The target was the Rap1a/Tai family immunity protein from Terasakiella pusilla.

Target sequence: MTVKILGAALLAATLTLGVTQDAAAQQKSNPFKTGGDLAHACAYYRADPSALTPLQLIQMSICTAYLSGATEMYATIDEDLKKKDICFPKNISFNNKGLANMYLNTAYEYPALAGFPLRDAVYNALSVNFPCEN

Starting nanobody, numbered sequentially along the chain: QVQLVESGGGLVQAGDSLRLSCAASGRTYIPSSMGWFRQAPGKERERVASIHLLSGSTDYADSVKGRFTISRDNAKRTLYLQMNTLKPEDTAVYYCAAQRRKKWPYWGQGTQVTVSS

Here is the predicted structure of the unmutated complex.
């Protein structure tokens, strides 16, 4: 029963041979918490795409999802805010590599960004690159 | 809350140099610019120098051009003012300030600089 479930289902609760326990433990990833973690993920946009592993491609996708999601959120709620720190130009077009490069350039010019909590790192990167006139 | 703490003030002779420092801490915020302001007794507060943190672009009051140099260290969140060839008229309380939304809402406590003749 146990062996068959492992062999057939992988779902198997069971068997875990020590290999299965190690695989479960390896699914725990380091927390994604800081501006440095995002910079690491975004840096893969500057690498040769043909040299990236599947896990590194996932990191690029995390960079894209976080930055594009935050950018779209701020662009959407911007009209409802009474006090703004982020003002996008009208009709601006964002692409994923462009957002990643914007973030990476900010982290290069302001290295303390790497220690910021992730939400603050992104907020600051957007506000310094898209400041409001008044 | 962003906290700004100045240091490096003191009593010096005319012609001397001083270097002021301002350490930023607290809330993780990147100002667009930081600046040094001063207020002498009986006078209005005036901007001495400012620097855009990402570009490094600087602006100086005419009275200090060529003598004072503003700089920043974005890894340490620290602002500097190198003051050379000090004059008695440079005597003032010097304040560090950080810009947000084109305004200067964040200020340090100030540090006294006194230049005797």
């Amino acid at each position: 029963m146990t062996v068959k479930i492992l062999g057939a289902a992988l779902l198997a609760a069971t068997l875990t041979l020590g290999v299965t326990q190690d695989a479960a433990a390896q699914q725990k990833s380091n927390p994604f918490k800081t501006g440095g973690d995002l910079a690491h993920a975004c840096a893969y946009y500057r690498a040769d795409p043909s040299a990236l592993t599947p896990l590194q491609l996932i990191q690029m996708s995390i960079c894209t999802a976080y930055l594009s999601g935050a950018t779209e959120m701020y662009a959407t709620i911007d009209e409802d805010l009474k006090k703004k720190d982020i003002c996008f130009p009208k009709n601006i077009s964002f692409n994923n590599k462009g957002l990643a490069n914007m973030y990476l350039n900010t982290a290069y010019e302001y290295p303390a960004l790497a220690g910021f909590p992730l939400r603050d790192a992104v907020y600051n990167a957007l506000s310094v690159n898209f400041p409001c006139e008044n | 809350q962003v906290q700004l703490v100045e240091s490096g003030g003191g009593l010096v002779q005319a012609g001397d140099s001083l270097r002021l420092s301002c350490a930023a801490s607290g809330r993780t915020y990147i100002p667009s610019s930081m600046g040094w302001f001063r207020q002498a007794p009986g006078k209005e507060r005036e901007r001495v120098a400012s620097i855009h943190l990402l570009s490094g672009s600087t602006d100086y009051a005419d009275s200090v051009k060529g003598r004072f140099t503003i700089s920043r260290d974005n890894a340490k969140r620290t602002l500097y003012l190198q003051m050379n060839t000090l004059k008695p008229e440079d005597t003032a309380v010097y304040y560090c300030a950080a810009q947000r939304r084109k305004k200067w809402p964040y200020w340090g406590q100030g540090t006294q600089v006194t230049v005797s003749s």

All structures and binding outcomes here were computed by a model, and none was measured.

## Step 1: T28I

T28I replaced a CDR1 threonine that packed against the target's F116, P117 and D120 and hydrogen-bonded to D120, while its backbone bonded to target N124. The substitution was predicted to be damaging. Isoleucine kept only the backbone bond, although binder R27 gained a hydrogen bond to the backbone of target G115. The likely cost was losing the hydroxyl that paired with D120, along with the close packing. The starting sequence remained the working design.

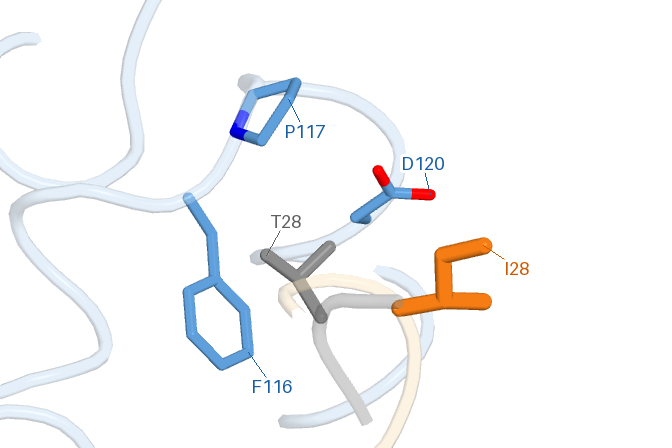
T28I near target F116, P117 and D120, with the old side chain in gray, the new one in orange and target residues in blue. The close-ups each come from a single predicted structure, whose polar contacts are dashed; the text goes by what most predictions agree on, which may be fewer bonds.

## Step 2: L54I

In CDR2, L54 rested against the target's helical residues E109 and V128. Changing it to isoleucine was expected to help. I54 touched the same residues, so the contacts alone did not explain the gain. Isoleucine is equally nonpolar but branches closer to the backbone, which may have fitted this surface better. L54I was carried into the working design.

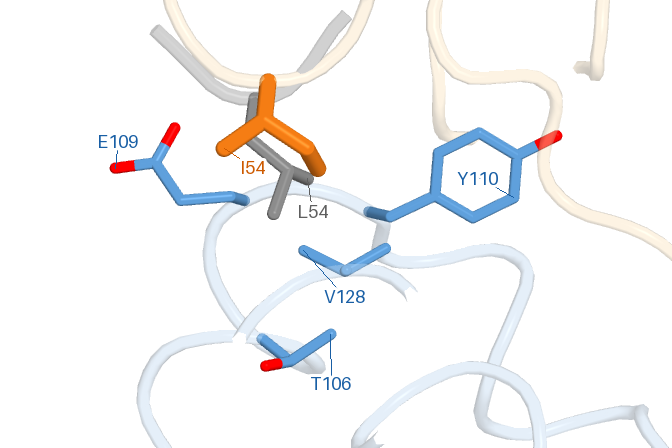
L54I with target T106, E109, Y110 and V128.

## Step 3: K102V

K102V shortened a CDR3 lysine that lay against N134, at the end of the target chain. It came out far behind in the prediction, and the model could no longer place the nanobody with confidence. A long, positively charged side chain may suit this spot beside the target's acidic E133, and valine offers neither reach nor charge. K102 stayed.

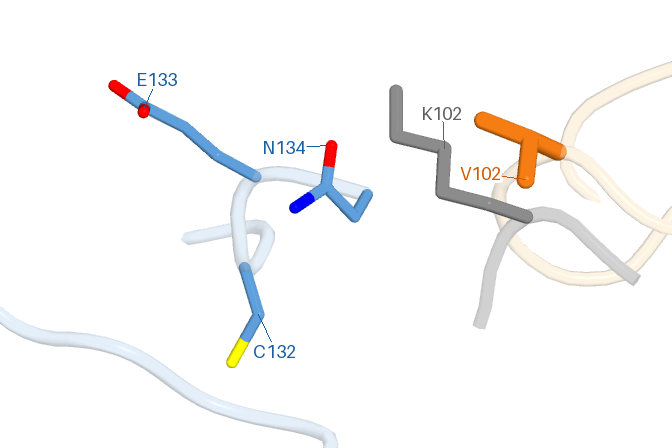
K102V beside target C132, E133 and N134.

## Step 4: I54R

The binder's I54, in contact with target E109 and V128, was changed to arginine. This was predicted to be severely damaging, and no reliable binding mode emerged. Although arginine could in principle pair with E109, a long charged group was probably a poor replacement for compact nonpolar packing on V128. The working design kept I54.

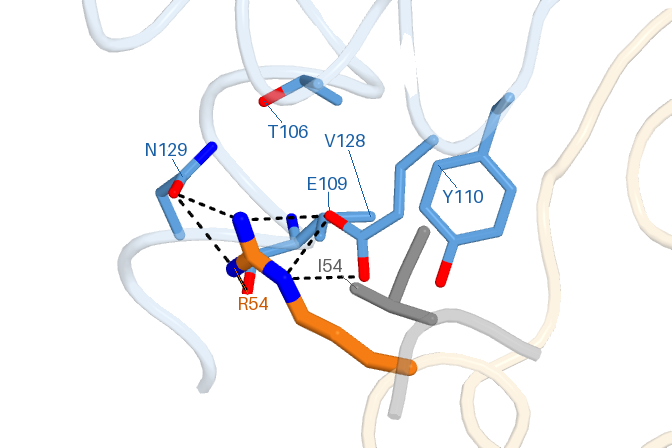
I54R among target T106, E109, Y110, V128 and N129.

## Step 5: I30G

I30G removed a CDR1 side chain that nestled among the target's Y110, F116, N124 and V128, at a position whose backbone also hydrogen-bonded to N124. The substitution was expected to hurt badly. The nanobody adopted a different pose, in which G30 only grazed target Y123 and N124. Isoleucine had probably anchored the loop on this largely hydrophobic patch, and it was retained.

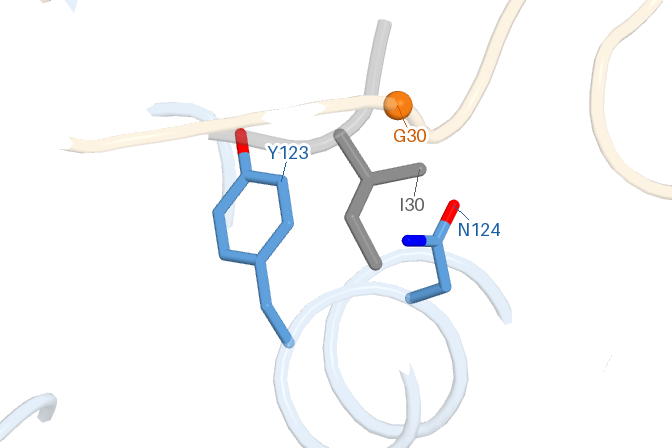
I30G with target Y123 and N124, the old binder laid onto the new pose.

## Step 6: T28V

T28V exchanged the threonine's hydroxyl for a methyl group. The old residue had packed on target F116, P117 and D120, with hydrogen bonds to D120 and, through its backbone, N124. The variant came out behind in the prediction. Valine, nearly the same shape, preserved the packing and the backbone bond but lost the bond to D120. This pointed more directly than step 1 to the value of the hydroxyl, and T28 stayed.

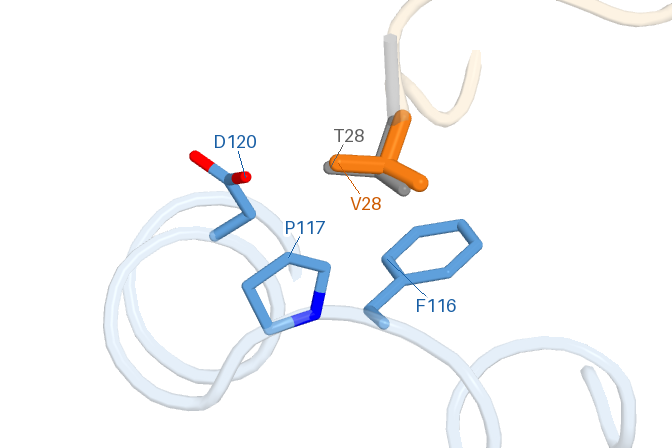
T28V against target F116, P117 and D120.

## Step 7: R27Y

R27, in CDR1, made only glancing contact with target D120. Tyrosine in its place was predicted to be highly damaging and left the complex without a dependable pose. So faint an original contact did not account for so large an effect, and the substitution was dropped.

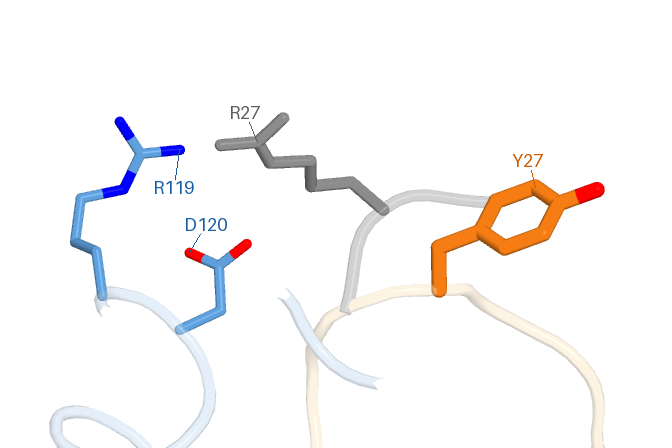
R27Y near target R119 and D120.

## Step 8: R27G

The same arginine, at the fringe of target D120, was next reduced to glycine. The prediction put this variant far behind the working design. G27 just brushed target F116. In the binder's framework, R72 gained a salt bridge to target E109, while N74 lost its backbone-to-backbone hydrogen bond with target A112. Added flexibility in CDR1 may have unsettled the fit, and the new salt bridge evidently did not compensate. R27G was set aside.

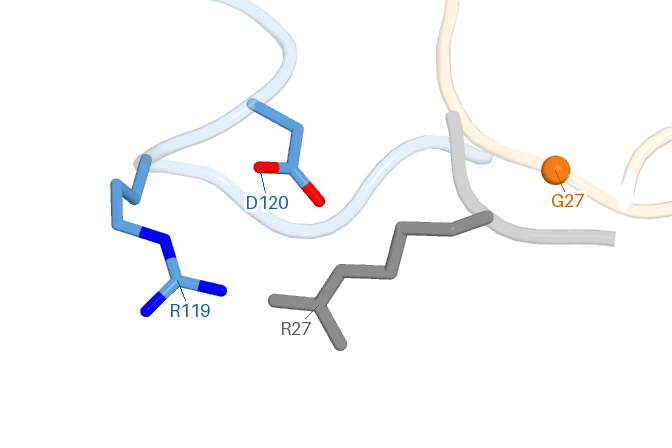
R27G near target R119 and D120.

## Step 9: R101E

R101E reversed the charge of a CDR3 residue that engaged a target loop, packing on K83, hydrogen-bonding to the backbone of K84 and forming a salt bridge with D85. It was expected to hurt severely. The model found no convincing arrangement for the complex. Glutamate could not reproduce the salt bridge and would probably be repelled by D85, despite the lysines nearby. R101 was kept.

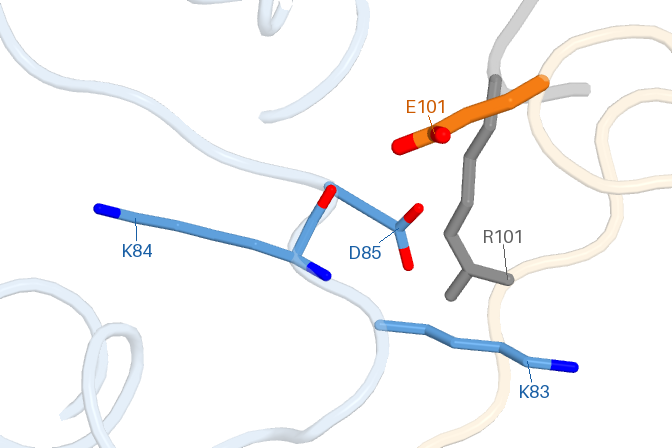
R101E at target K83, K84 and D85.

## Step 10: R101I

Isoleucine was then substituted for binder R101, with its contacts to target K83, K84 and D85. This too came out far behind in the prediction, with the docking left uncertain. Since isoleucine is uncharged, repulsion could not be the whole explanation for step 9. Losing arginine's own salt bridge and hydrogen bond was the likelier common cause, and the working design was unchanged.

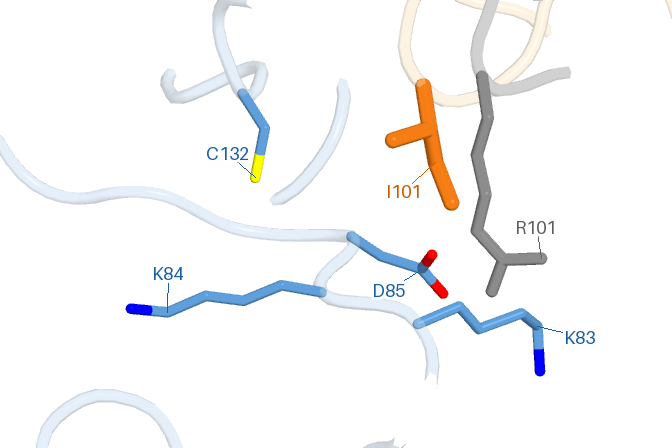
R101I with target K83, K84, D85 and C132.

## Step 11: I30Q

I30Q put a polar amide where the binder's isoleucine had packed on target Y110, F116, N124 and V128. The substitution was predicted to be very damaging. The pose changed, and Q30 lay against target D120 and Y123 instead. Glutamine probably matched the aromatic and aliphatic surface of the original site poorly, so restoring bulk relative to glycine was not enough. I30 remained.

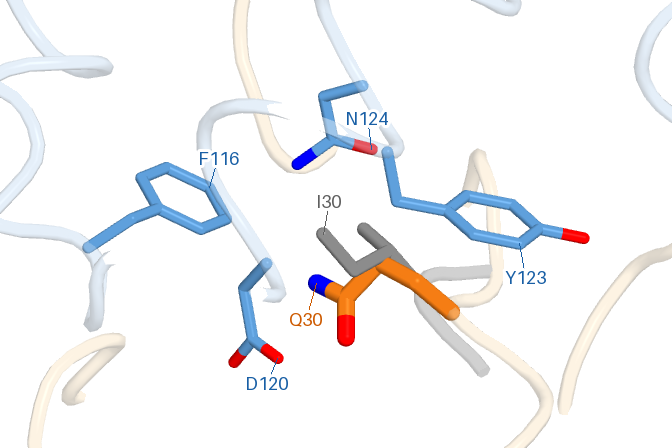
I30Q with target F116, D120, Y123 and N124, the old binder laid onto the new pose.

## Step 12: R27S

R27S introduced a small polar residue in place of the CDR1 arginine that skimmed target D120. Serine was expected to hurt a great deal, and the nanobody had no well-defined placement. As with tyrosine, the contacts offered no clear reason. The substitution was not kept.

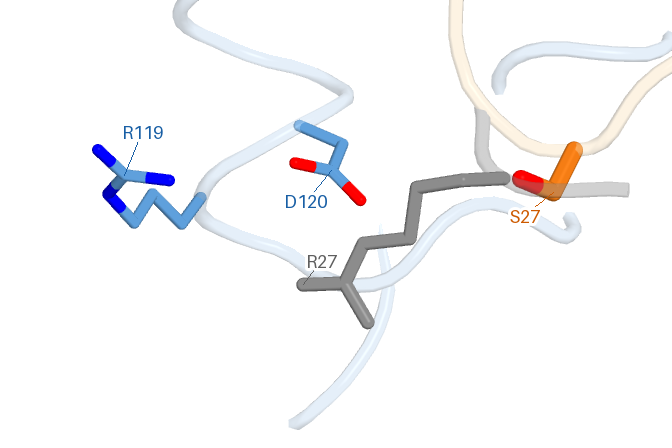
R27S near target R119 and D120.

## Step 13: K102D

The binder's K102, which leaned on target N134, became aspartate. The variant fell far behind in the prediction and yielded no trustworthy pose. A negative charge near target E133 was plausibly unfavorable. However, neutral valine had also fared very poorly, so the loss of lysine's length or positive charge may have mattered more. The working design retained K102.

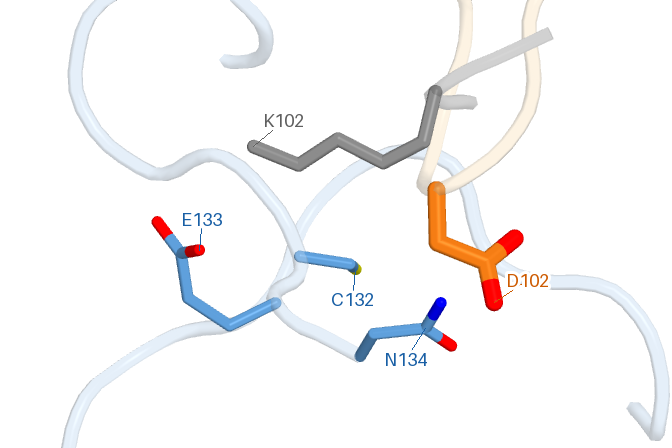
K102D beside target C132, E133 and N134.

## Step 14: I30L

I30L swapped one isomer for another at the CDR1 position contacting target Y110, F116, N124 and V128. Leucine was predicted to be strongly damaging, and the model did not settle on a binding mode. With size and hydrophobicity essentially unchanged, the result suggested that the site depended on isoleucine's particular branching, either for packing or for holding the loop's shape. I30 stayed.

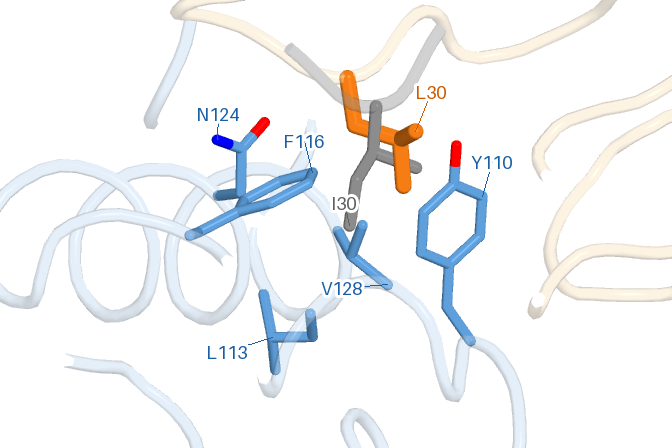
I30L with target Y110, L113, F116, N124 and V128, the variant laid onto the earlier design's pose.

## Step 15: R101Y

Tyrosine replaced the CDR3 arginine that packed on target K83 and bonded to the K84 backbone and D85. R101Y was expected to hurt greatly, and it gave no credible pose. Tyrosine is large and can donate a hydrogen bond, but like glutamate and isoleucine it lacks the positive charge that D85 appeared to favor. R101 was again retained.

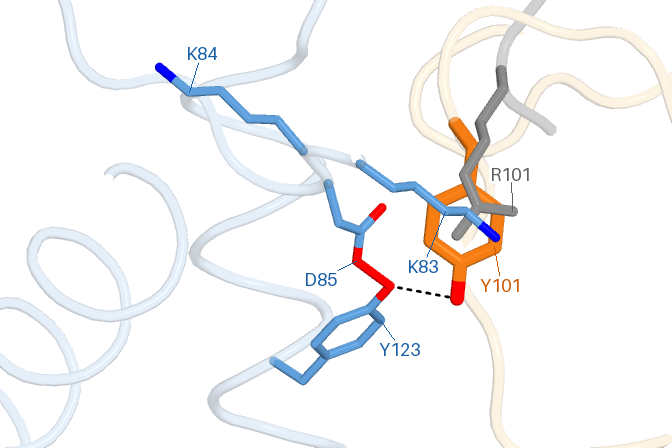
R101Y with target K83, K84, D85 and Y123.

## Step 16: R27E

R27E reversed the charge of the CDR1 residue that had only marginal contact with target D120. It came out ahead in the prediction. E27 made no persistent contact with the target. Elsewhere, the binder's framework residue R77 gained a hydrogen bond to target Y110, and binder K102 lost its packing on N134.

The benefit may have been indirect, through the loop's shape or a longer-range attraction to target R119, but the contacts did not establish either. Simply removing arginine was not enough, given the results with tyrosine, glycine and serine. R27E joined L54I in the working design.

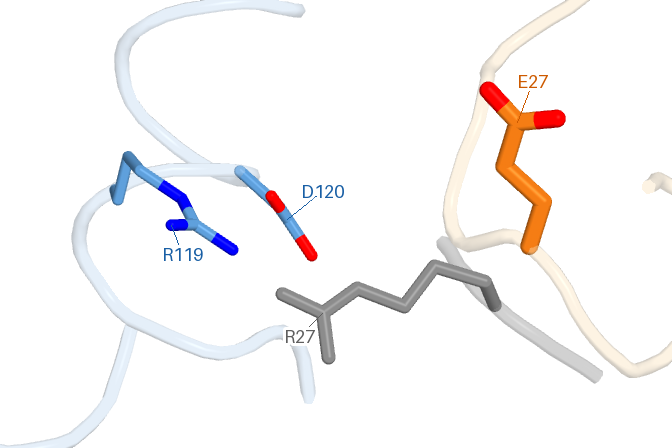
R27E near target R119 and D120.

## Step 17: I54K

I54K placed lysine at the CDR2 position that packed against target E109 and V128. It was predicted to be heavily damaging. K54 still touched V128 and hydrogen-bonded to target N129, but it lost contact with E109.

Binder N74 gained a hydrogen bond to E109 while losing its bonds to the backbones of target E109 and A112. Binder R77 lost its bond to Y110, and K102 regained contact with N134. As with arginine, a long charged side chain seemed ill suited here, in this case apparently disturbing the framework contacts. I54 was kept.

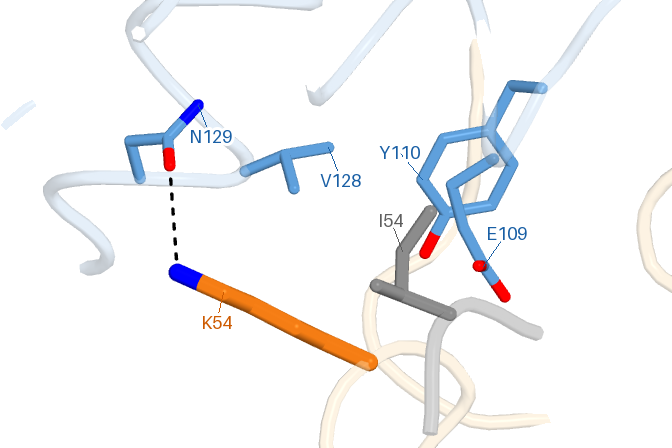
I54K with target E109, Y110, V128 and N129.

## The final design

The best design was the working design from step 16, carrying R27E and L54I. It came out far ahead of the starting nanobody in the prediction, with a confidently modelled interface.

Final sequence: QVQLVESGGGLVQAGDSLRLSCAASGETYIPSSMGWFRQAPGKERERVASIHLISGSTDYADSVKGRFTISRDNAKRTLYLQMNTLKPEDTAVYYCAAQRRKKWPYWGQGTQVTVSS

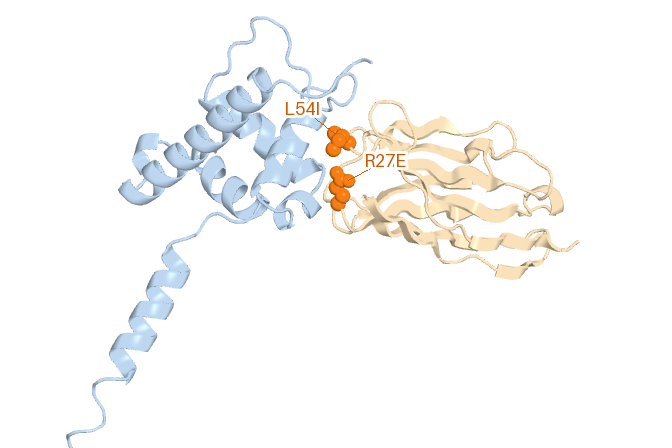
The whole final complex, with the target in pale blue, the binder in pale orange and the side chains that differ from the start as orange spheres.

## What the target wants from a binder

The predictions favored a closely fitted CDR1. At binder position 30 they preferred isoleucine against target Y110, F116, N124 and V128, and even leucine was a poor substitute. At position 28 they preferred threonine, packing on target F116 and P117 and hydrogen-bonding to D120, over nonpolar valine or isoleucine. The backbone at both positions bonded to target N124. Position 27 did best as glutamate despite making no lasting contact, while tyrosine, glycine and serine were strongly disfavored.

In CDR2, the predictions favored a compact nonpolar residue at position 54 against target E109 and V128, with isoleucine ahead of leucine. They argued against lysine or arginine there, even with E109 close by.

In CDR3, they favored long, positively charged side chains. Binder R101 formed a salt bridge with target D85 and, in the final design, hydrogen-bonded to the backbone of K83, while binder K102 packed on target E133. Every acidic or uncharged replacement tried at these positions was predicted to be highly damaging.

Binder R100 also paired with target D85, and the framework residues N74, A75 and R77 lay along the target from E109 to A112, with R77 also reaching F116. These binder positions were never varied, so their preferences remained untested, but the best-scoring prediction kept them all engaged.